Client: My target is the calcium/calmodulin-dependent protein kinase II association-domain protein from Alphaproteobacteria, or one domain of it: MPTEKIAALLDDWGAALASGDPARIADLYAPDAVLLPTASYQIRLEPGQIRRYFRDIMQRNPSARFMEVHSRVFETVGINSGIYTFTMHRDDGTPFDLVCRFTFVYLLFDEVWKIIEHHSSIMPDQV

My starting nanobody, numbered sequentially along the chain, is: EVQVVESGGGLVQPGGSLRLSCAASGFTLSFIVNMMAWYRQAPGNQHERVAIIYSGGSTDYPDSVKGRFTISRDNAKNTGYLQMNSLKSEDTAVYYCARLVFDLWNLKEYDYWGQGTQVTVSS

The predicted pose of the binder on its target:
């Protein structure tokens, strides 16, 4: 039950990503959250940096499918780890996929779970 | 610098087969490079796409070559292939490989083309 609640946070994140609204997805992150993003060398340490990252990525109409999820809960800390596949689009609308690994760490703030750490990286091996 | 080089063209009799190769090098680590297409151009004609392979591995062909041509790739070698069977005189053209690249770090797409390789189907 607690782990199901943490796992469900990924649905919110996926919907926010697909919404095309950078503020909506950035609001899921705590003010001091750290984002290690897939599509940039730059670690994002401030809310404006996180919002701008998603603004830029959203120009490619991204969506995410969660392929494998491992959820853990430690009182007020939640962790989702796994594999997701992004679909992004070229200018002409042609889709392409990126298979990535993720870790989300959440902290519970007054009944609301916020992302405090998010690491996303491309899978290193494609057979 | 990105380089794309086609090979495997030549002269072949009607009904024959050729396999074209598309070797690429110079891609940076930020490039997603697993999508490619083959085009051809005969004298006096516009470029015609004859095969495409998408990032997920699905393929598409125009009716003029469907069932005779097969695109494939070896991502570990940065190399693509076009197997052409049951060749006809109307397949005579210069064949070009296009590598349909996406640069993840700047979120932009680039298409890189080879120089072309001549295929001539003649008795």
């Amino acid at each position: 039950m607690p782990t199901e609640k943490i796992a469900a946070l990924l649905d919110d994140w996926g919907a926010a990503l697909a919404s095309g609204d950078p503020a909506r997805i950035a609001d899921l992150y705590a003010p001091d959250a750290v984002l290690l993003p897939t599509a940039s060398y730059q670690i994002r340490l401030e809310p404006g940096q996180i919002r701008r990252y998603f603004r830029d990525i959203m120009q490619r109409n991204p969506s995410a499918r969660f392929m494998e999820v491992h959820s853990r809960v430690f009182e007020t800390v939640g962790i989702n780890s796994g594999i997701y596949t992004f679909t992004m689009h070229r200018d002409d609308g042609t889709p392409f996929d990126l298979v990535c690994r993720f870790t989300f760490v959440y902290l519970l703030f007054d009944e609301v779970w916020k992302i405090i750490e998010h690491h996303s990286s491309i899978m290193p091996d494609q057979v | 610098e990105v380089q794309v080089v086609e090979s495997g063209g030549g002269l072949v009799q009607p009904g024959g087969s050729l396999r074209l190769s598309c070797a690429a090098s110079g891609f940076t680590l930020s490039f997603i490079v697993n999508m490619m297409a083959w085009y051809r151009q005969a004298p006096g004609n516009q470029h015609e796409r004859v095969a495409i392979i998408y990032s997920g591995g699905s393929t598409d062909y125009p009716d003029s070559v469907k069932g005779r041509f097969t695109i494939s790739r070896d991502n570990a070698k940065n190399t693509g292939y076009l197997q052409m069977n049951s060749l006809k005189s109307e397949d005579t053209a210069v064949y070009y490989c296009a590598r349909l690249v996406f640069d993840l770090w700047n979120l932009k797409e680039y298409d890189y083309w080879g120089q072309g390789t001549q295929v001539t189907v003649s008795s």

Consultant: Every structure and binding effect I describe is computed rather than measured.

Client: Assume the binder gets M to W at position 35 and L to Y at position 100. M35 rests against target R90 and T94, while L100 only grazes R90. Is binding predicted to drop?

Consultant: Yes, it's predicted to drop steeply. The mutant has no reliably modelled pose, so its contacts are unknown. Two bulky rings may crowd the area around target R90, but I can't divide the blame. The starting design remains our baseline.

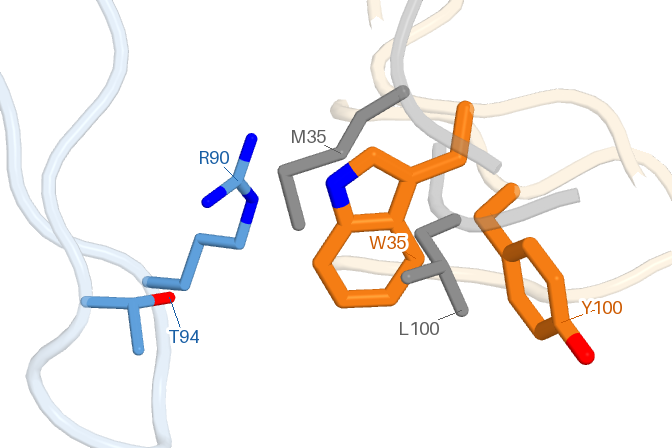
M to W at position 35 and L to Y at position 100, with old side chains gray, new ones orange, and target R90 and T94 blue. These views use one predicted model apiece and draw its polar contacts as dashes; the text follows the consensus of the predictions, so the two can differ.

Client: Characterise the effect of Y to Q at position 110, a CDR3 residue with no lasting target contact.

Consultant: Neutral: predicted binding is essentially unaltered, and the baseline keeps Y110. The glutamine doesn't engage the target either. Binder E109 loses its salt bridge to target R60, apparently at little cost.

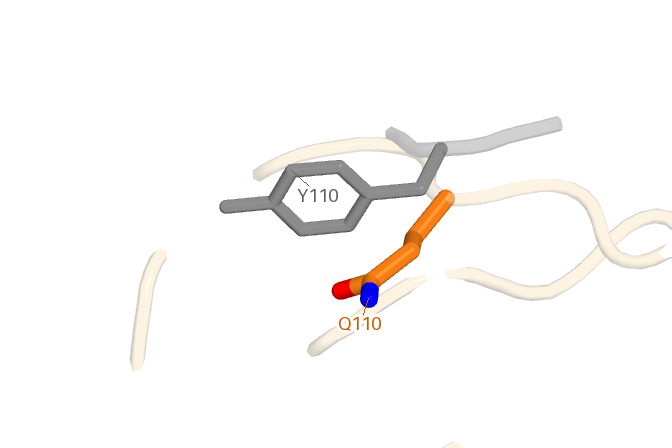
Y to Q at position 110, with no target residue near enough to draw.

Client: Is F to V at position 102 something I'd regret ordering? That CDR3 ring lies against target R60 and F96.

Consultant: Not really; predicted binding is about the same. Valine keeps target F96 and lets go of R60. Binder L107 shifts its packing from target D56 to R60, and binder Y54 picks up target P95, which may compensate. F102 stays.

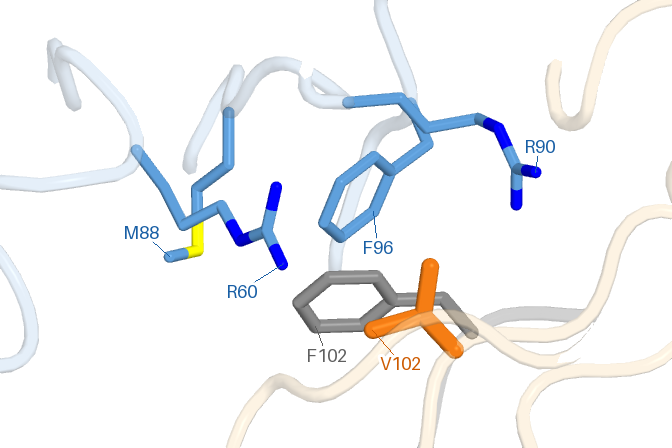
F to V at position 102, beside target R60, M88, R90 and F96.

Client: Binder E109 forms salt bridges with target R60 and R90, packs against R90 and D91, and hydrogen-bonds to the D91 backbone. With E to D at position 109, is binding predicted to drop?

Consultant: No, it's predicted to rise, and this mutant becomes the baseline. Aspartate keeps those contacts except the R90 salt bridge, and still sits near the like charge of target D91. The shorter, less flexible acid may be easier to hold in place, though the contacts alone don't explain the gain.

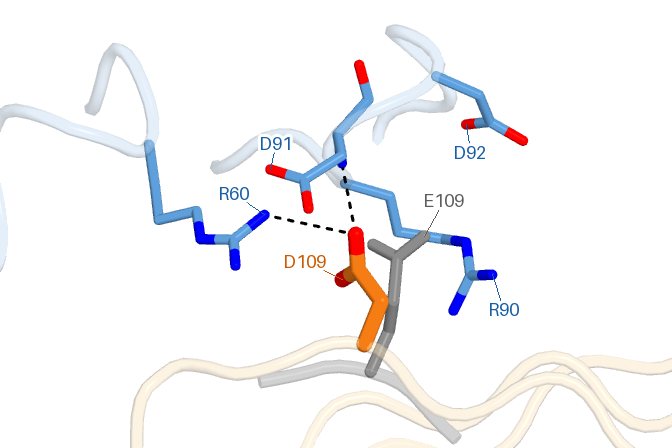
E to D at position 109, among target R60, R90, D91 and D92.

Client: Characterise F to I at position 102. In this baseline, the ring touches target R60, M88 and F96.

Consultant: Unfavourable: predicted binding suffers. Isoleucine contacts target R90 and F96, giving up R60 and M88. Valine is tolerated in the earlier baseline, so losing the ring can't be the whole explanation. Isoleucine's shape or the presence of binder D109 may matter.

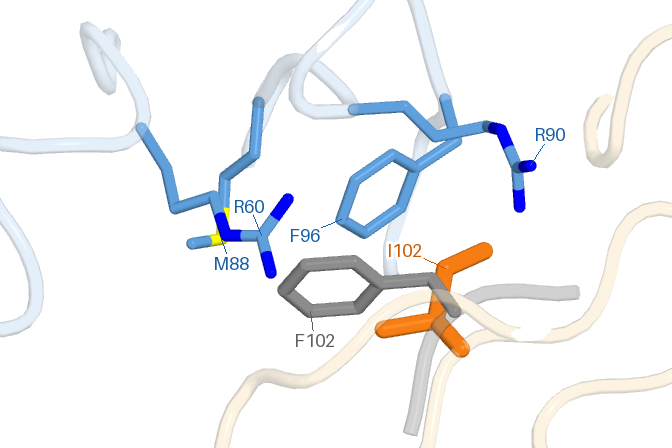
F to I at position 102, with target R60, M88, R90 and F96.

Client: Would I regret ordering L to Y at position 100 alone? The leucine now rests on target R90.

Consultant: Probably; predicted binding gets worse. Tyrosine still meets R90, and binder N34 gains contact with target F96, but the backbone of binder V101 loses its hydrogen bond to R90. I infer that the larger ring disturbs how that arginine sits against CDR3.

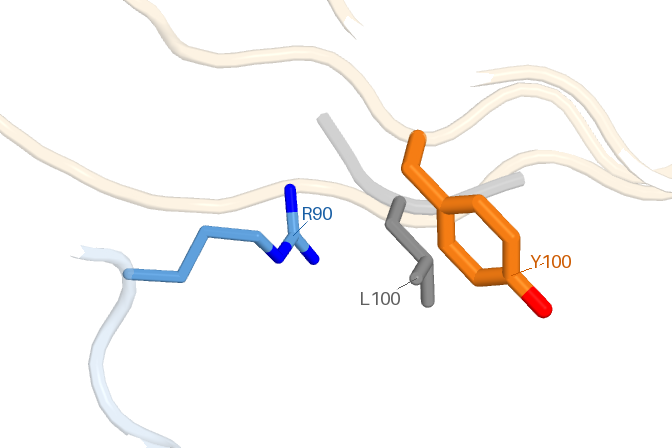
L to Y at position 100, next to target R90.

Client: Assume S to N at position 55, where the CDR2 serine hydrogen-bonds to the backbone of target D97. Is binding expected to fall?

Consultant: No, it's expected to rise, so N55 joins D109 in the baseline. Asparagine bonds to the same backbone. Its longer amide may reach with better geometry, but no new contact accounts for the improvement.

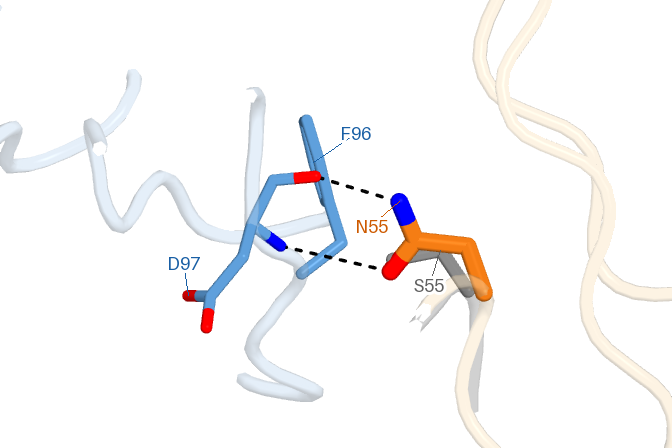
S to N at position 55, beside target F96 and D97.

Client: How would you characterise F to N at position 31? This CDR1 ring leans on target I122.

Consultant: Neutral: computed binding hardly moves, and we keep F31. Asparagine only brushes I122, and binder M35 loses contact with target R90. That suggests neither contact contributes much here.

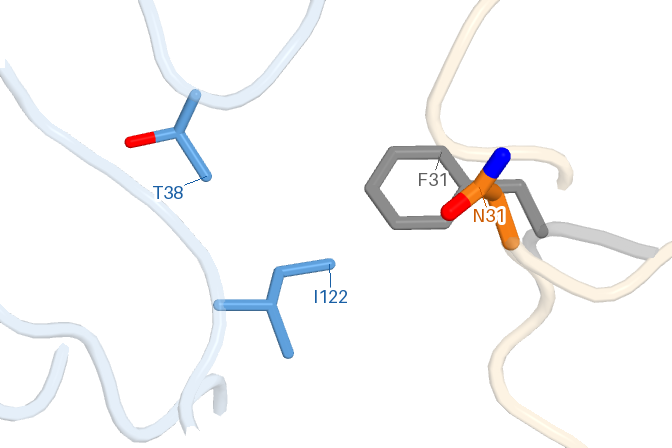
F to N at position 31, near target T38 and I122.

Client: Is Y to I at position 54 an order I'd regret? The CDR2 tyrosine lies on target T94 and P95.

Consultant: Probably; predicted binding gets much worse. Isoleucine scarcely reaches either residue, and binder L100 loses its packing against target R90. A side chain that branches close to the backbone may fit poorly where the flat ring covers this target strand.

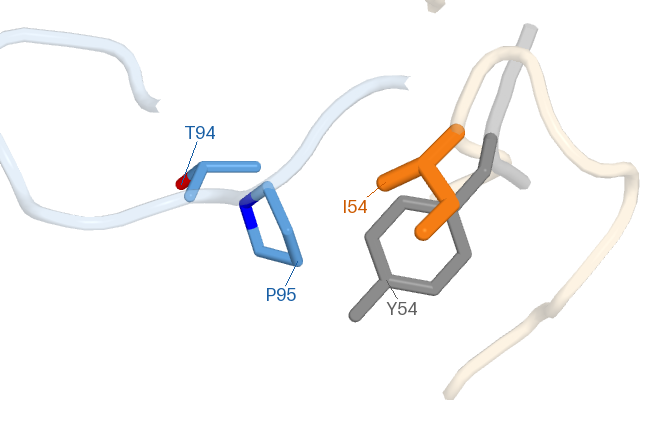
Y to I at position 54, with target T94 and P95.

Client: Assume F to E at position 102, replacing the ring that sits against target R60 and F96. Is binding predicted to drop?

Consultant: Yes, it's predicted to drop sharply, even though glutamate forms salt bridges with target R60 and R90 and still touches F96. Binder D109 loses its packing on target D91. Taking a charge out of water beside an aromatic ring probably costs more than the salt bridges repay.

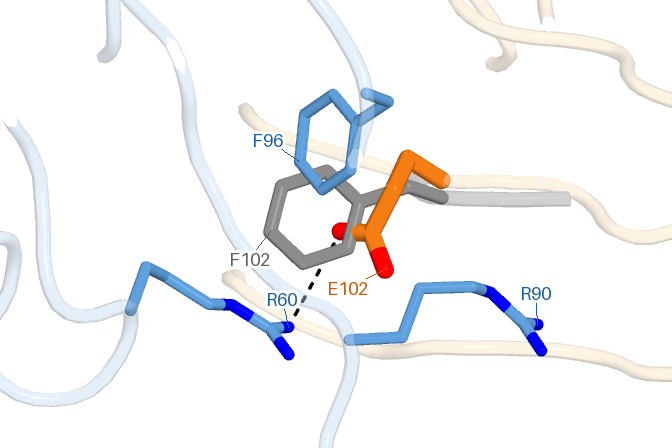
F to E at position 102, among target R60, R90 and F96.

Client: Characterise D to R at position 111. The aspartate forms a salt bridge with target R90 and lies near the negative charge of target D92.

Consultant: Strongly unfavourable: predicted binding suffers badly. Arginine pairs with D92, and the binder L100 backbone gains a hydrogen bond to R90. But the bridge from position 111 to R90 goes, along with binder D109's bridge to target R60 and binder M35's contact with target F96. Pairing with the target's arginines seems more valuable than pairing with its acid.

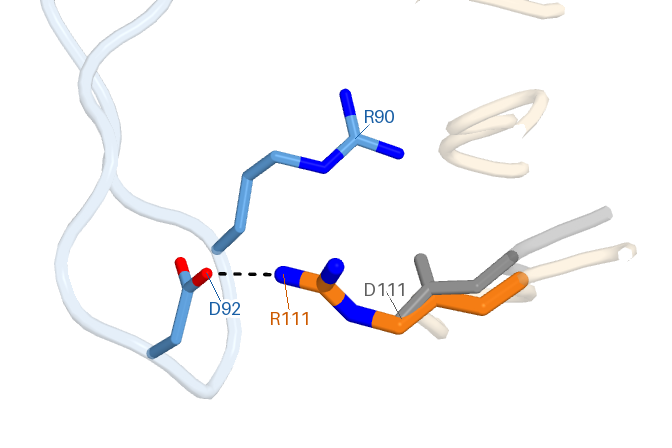
D to R at position 111, beside target R90 and D92.

Client: Would I regret L to W at both positions 104 and 107? Binder L104 touches target L98, while L107 packs against target D56 and I57 and bonds to R60 through its backbone.

Consultant: Probably; modelled binding weakens. W104 trades L98 for target T38 and I122. W107 keeps the backbone bond and touches target A39, I57, R60 and M88. Binder I32 picks up L98, but binder W105 and D109 lose packing on target A39 and D91, respectively. The big rings may displace their neighbours, though I can't single out either substitution.

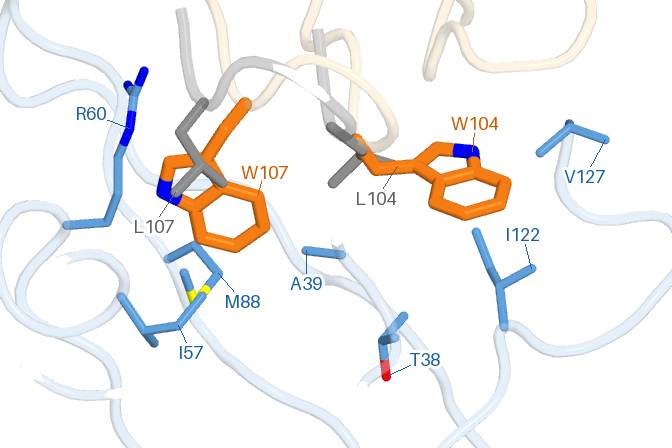
L to W at positions 104 and 107, with target T38, A39, I57, R60, M88, I122 and V127.

Client: Suppose we introduce K to Y at position 108, where lysine only skims target R60. Is binding predicted to drop?

Consultant: Yes, the predicted drop is large. No dependable pose emerges, so contacts can't explain it. The CDR3 loop may need lysine's flexibility or charge; light contact doesn't make a position free to change.

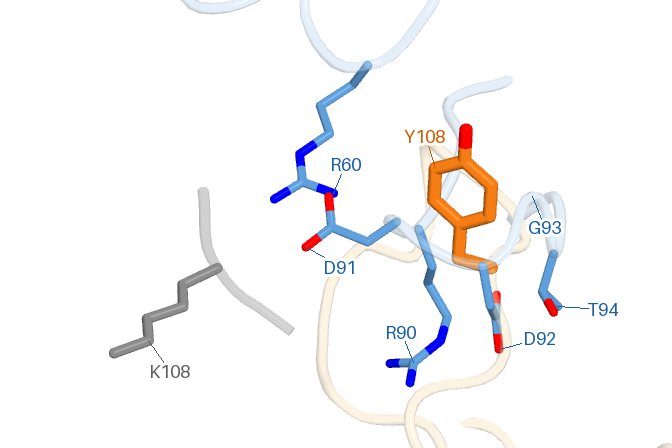
K to Y at position 108, laid onto the baseline's pose near target R60, R90, D91, D92, G93 and T94.

Client: Characterise F to L at position 31 together with Y to W at position 54. F31 contacts target I122, and Y54 contacts target T94 and P95.

Consultant: Very unfavourable: predicted binding falls a long way. L31 has no stable contact, and W54 hardly meets T94 and P95. Binder V33 and M35 lose target F96, and binder L100 loses target R90, despite new packing by binder I32, N34 and L104. Since position 31 tolerates asparagine, I suspect the tryptophan, but this mutant doesn't isolate it.

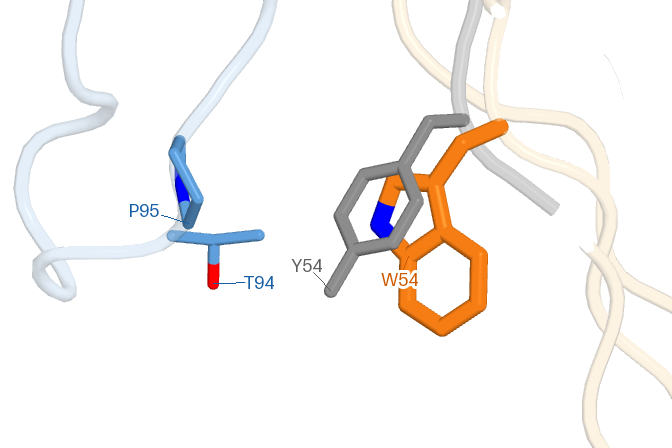
Y to W at position 54, beside target T94 and P95.

Client: Is I to P at position 52 something I'd regret? The isoleucine makes only glancing contact with target T94.

Consultant: Probably; binding is predicted to worsen. Proline makes no lasting contact. Binder Y54 loses target P95, binder N55 loses its bond to target D97, and binder L100 loses target R90. Proline restricts the backbone and lacks an amide hydrogen, so it may distort CDR2.

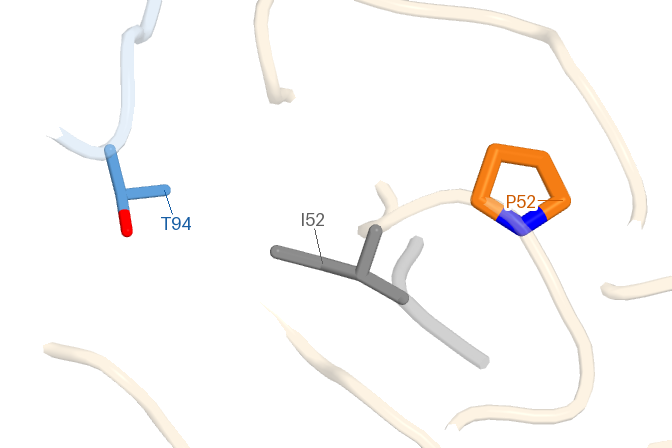
I to P at position 52, near target T94.

Client: Assume Y to L at position 54 and G to L at position 56. Y54 covers target T94 and P95, while G56 has no regular partner. Is binding predicted to drop?

Consultant: No, it's predicted to rise, and both substitutions enter the baseline. L54 only brushes T94 and P95, but L56 packs against target D97 and Q126, and binder W105 gains a hydrogen bond to target Y41. The added surface at position 56 may outweigh the lost ring, although neither leucine appears alone to settle that.

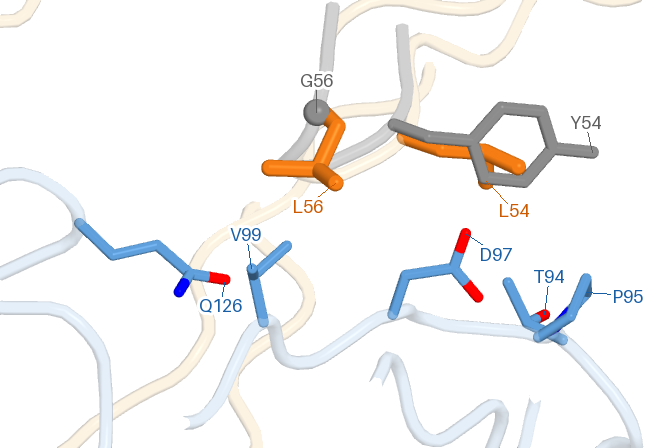
Y to L at position 54 and G to L at position 56, with target T94, P95, D97, V99 and Q126.

Client: Characterise W to L at position 105. The tryptophan lies along target A39, S40 and Y41 and makes that hydrogen bond.

Consultant: Neutral: predicted binding stays about level, and W105 remains. Leucine keeps S40 and Y41 but loses A39 and the hydrogen bond. A smaller hydrophobic side chain seems sufficient for this target loop.

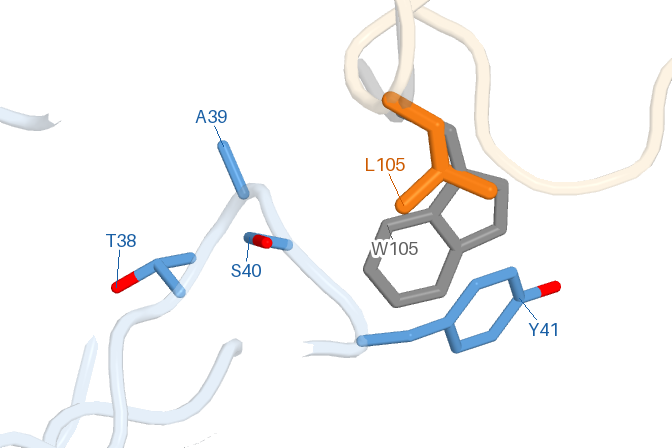
W to L at position 105, beside target T38, A39, S40 and Y41.

Client: Which design comes out best overall?

Consultant: The one with Y to L at position 54, S to N at position 55, G to L at position 56 and E to D at position 109. Its interface is confidently modelled, and its predicted binding is far better than the starting design's.

Its sequence is: EVQVVESGGGLVQPGGSLRLSCAASGFTLSFIVNMMAWYRQAPGNQHERVAIILNLGSTDYPDSVKGRFTISRDNAKNTGYLQMNSLKSEDTAVYYCARLVFDLWNLKDYDYWGQGTQVTVSS

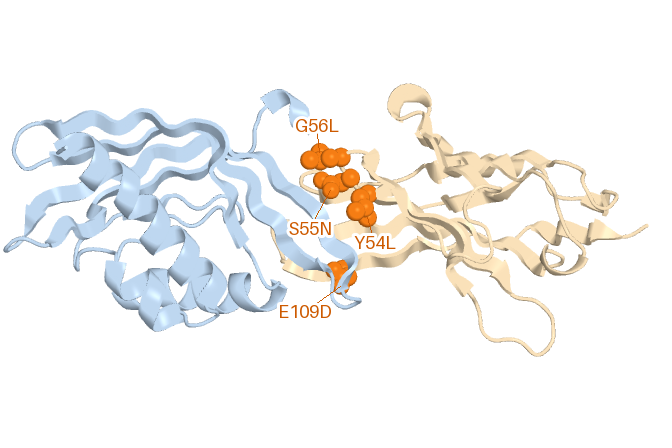
The whole final complex, with the target pale blue, the binder pale orange, and side chains that differ from the start as orange spheres.

Client: What does this target want from a binder?

Consultant: The predictions favour acids at binder positions 109 and 111, with aspartate preferred to glutamate at 109. In the final model both pair with target R90, and D109 also pairs with R60. The backbones of binder V101 and L107 hydrogen-bond to those same arginines.

Around them, the predictions favour hydrophobic packing: binder V33, M35 and F102 on target F96, binder L100 on target R90, binder L104 on target L98, and binder L107 on the target helix at D56 and I57. Tryptophan or leucine suits position 105, while position 31 accepts asparagine. In CDR2, they favour N55 at the backbone of target D97, flanked by leucines introduced together at 54 and 56.

They argue against glutamate or isoleucine at binder position 102, arginine at 111, proline at 52, isoleucine at 54, and tyrosine at 100 or 108. Every paired substitution that adds tryptophan also lowers predicted binding, so fit appears to matter more here than bulk.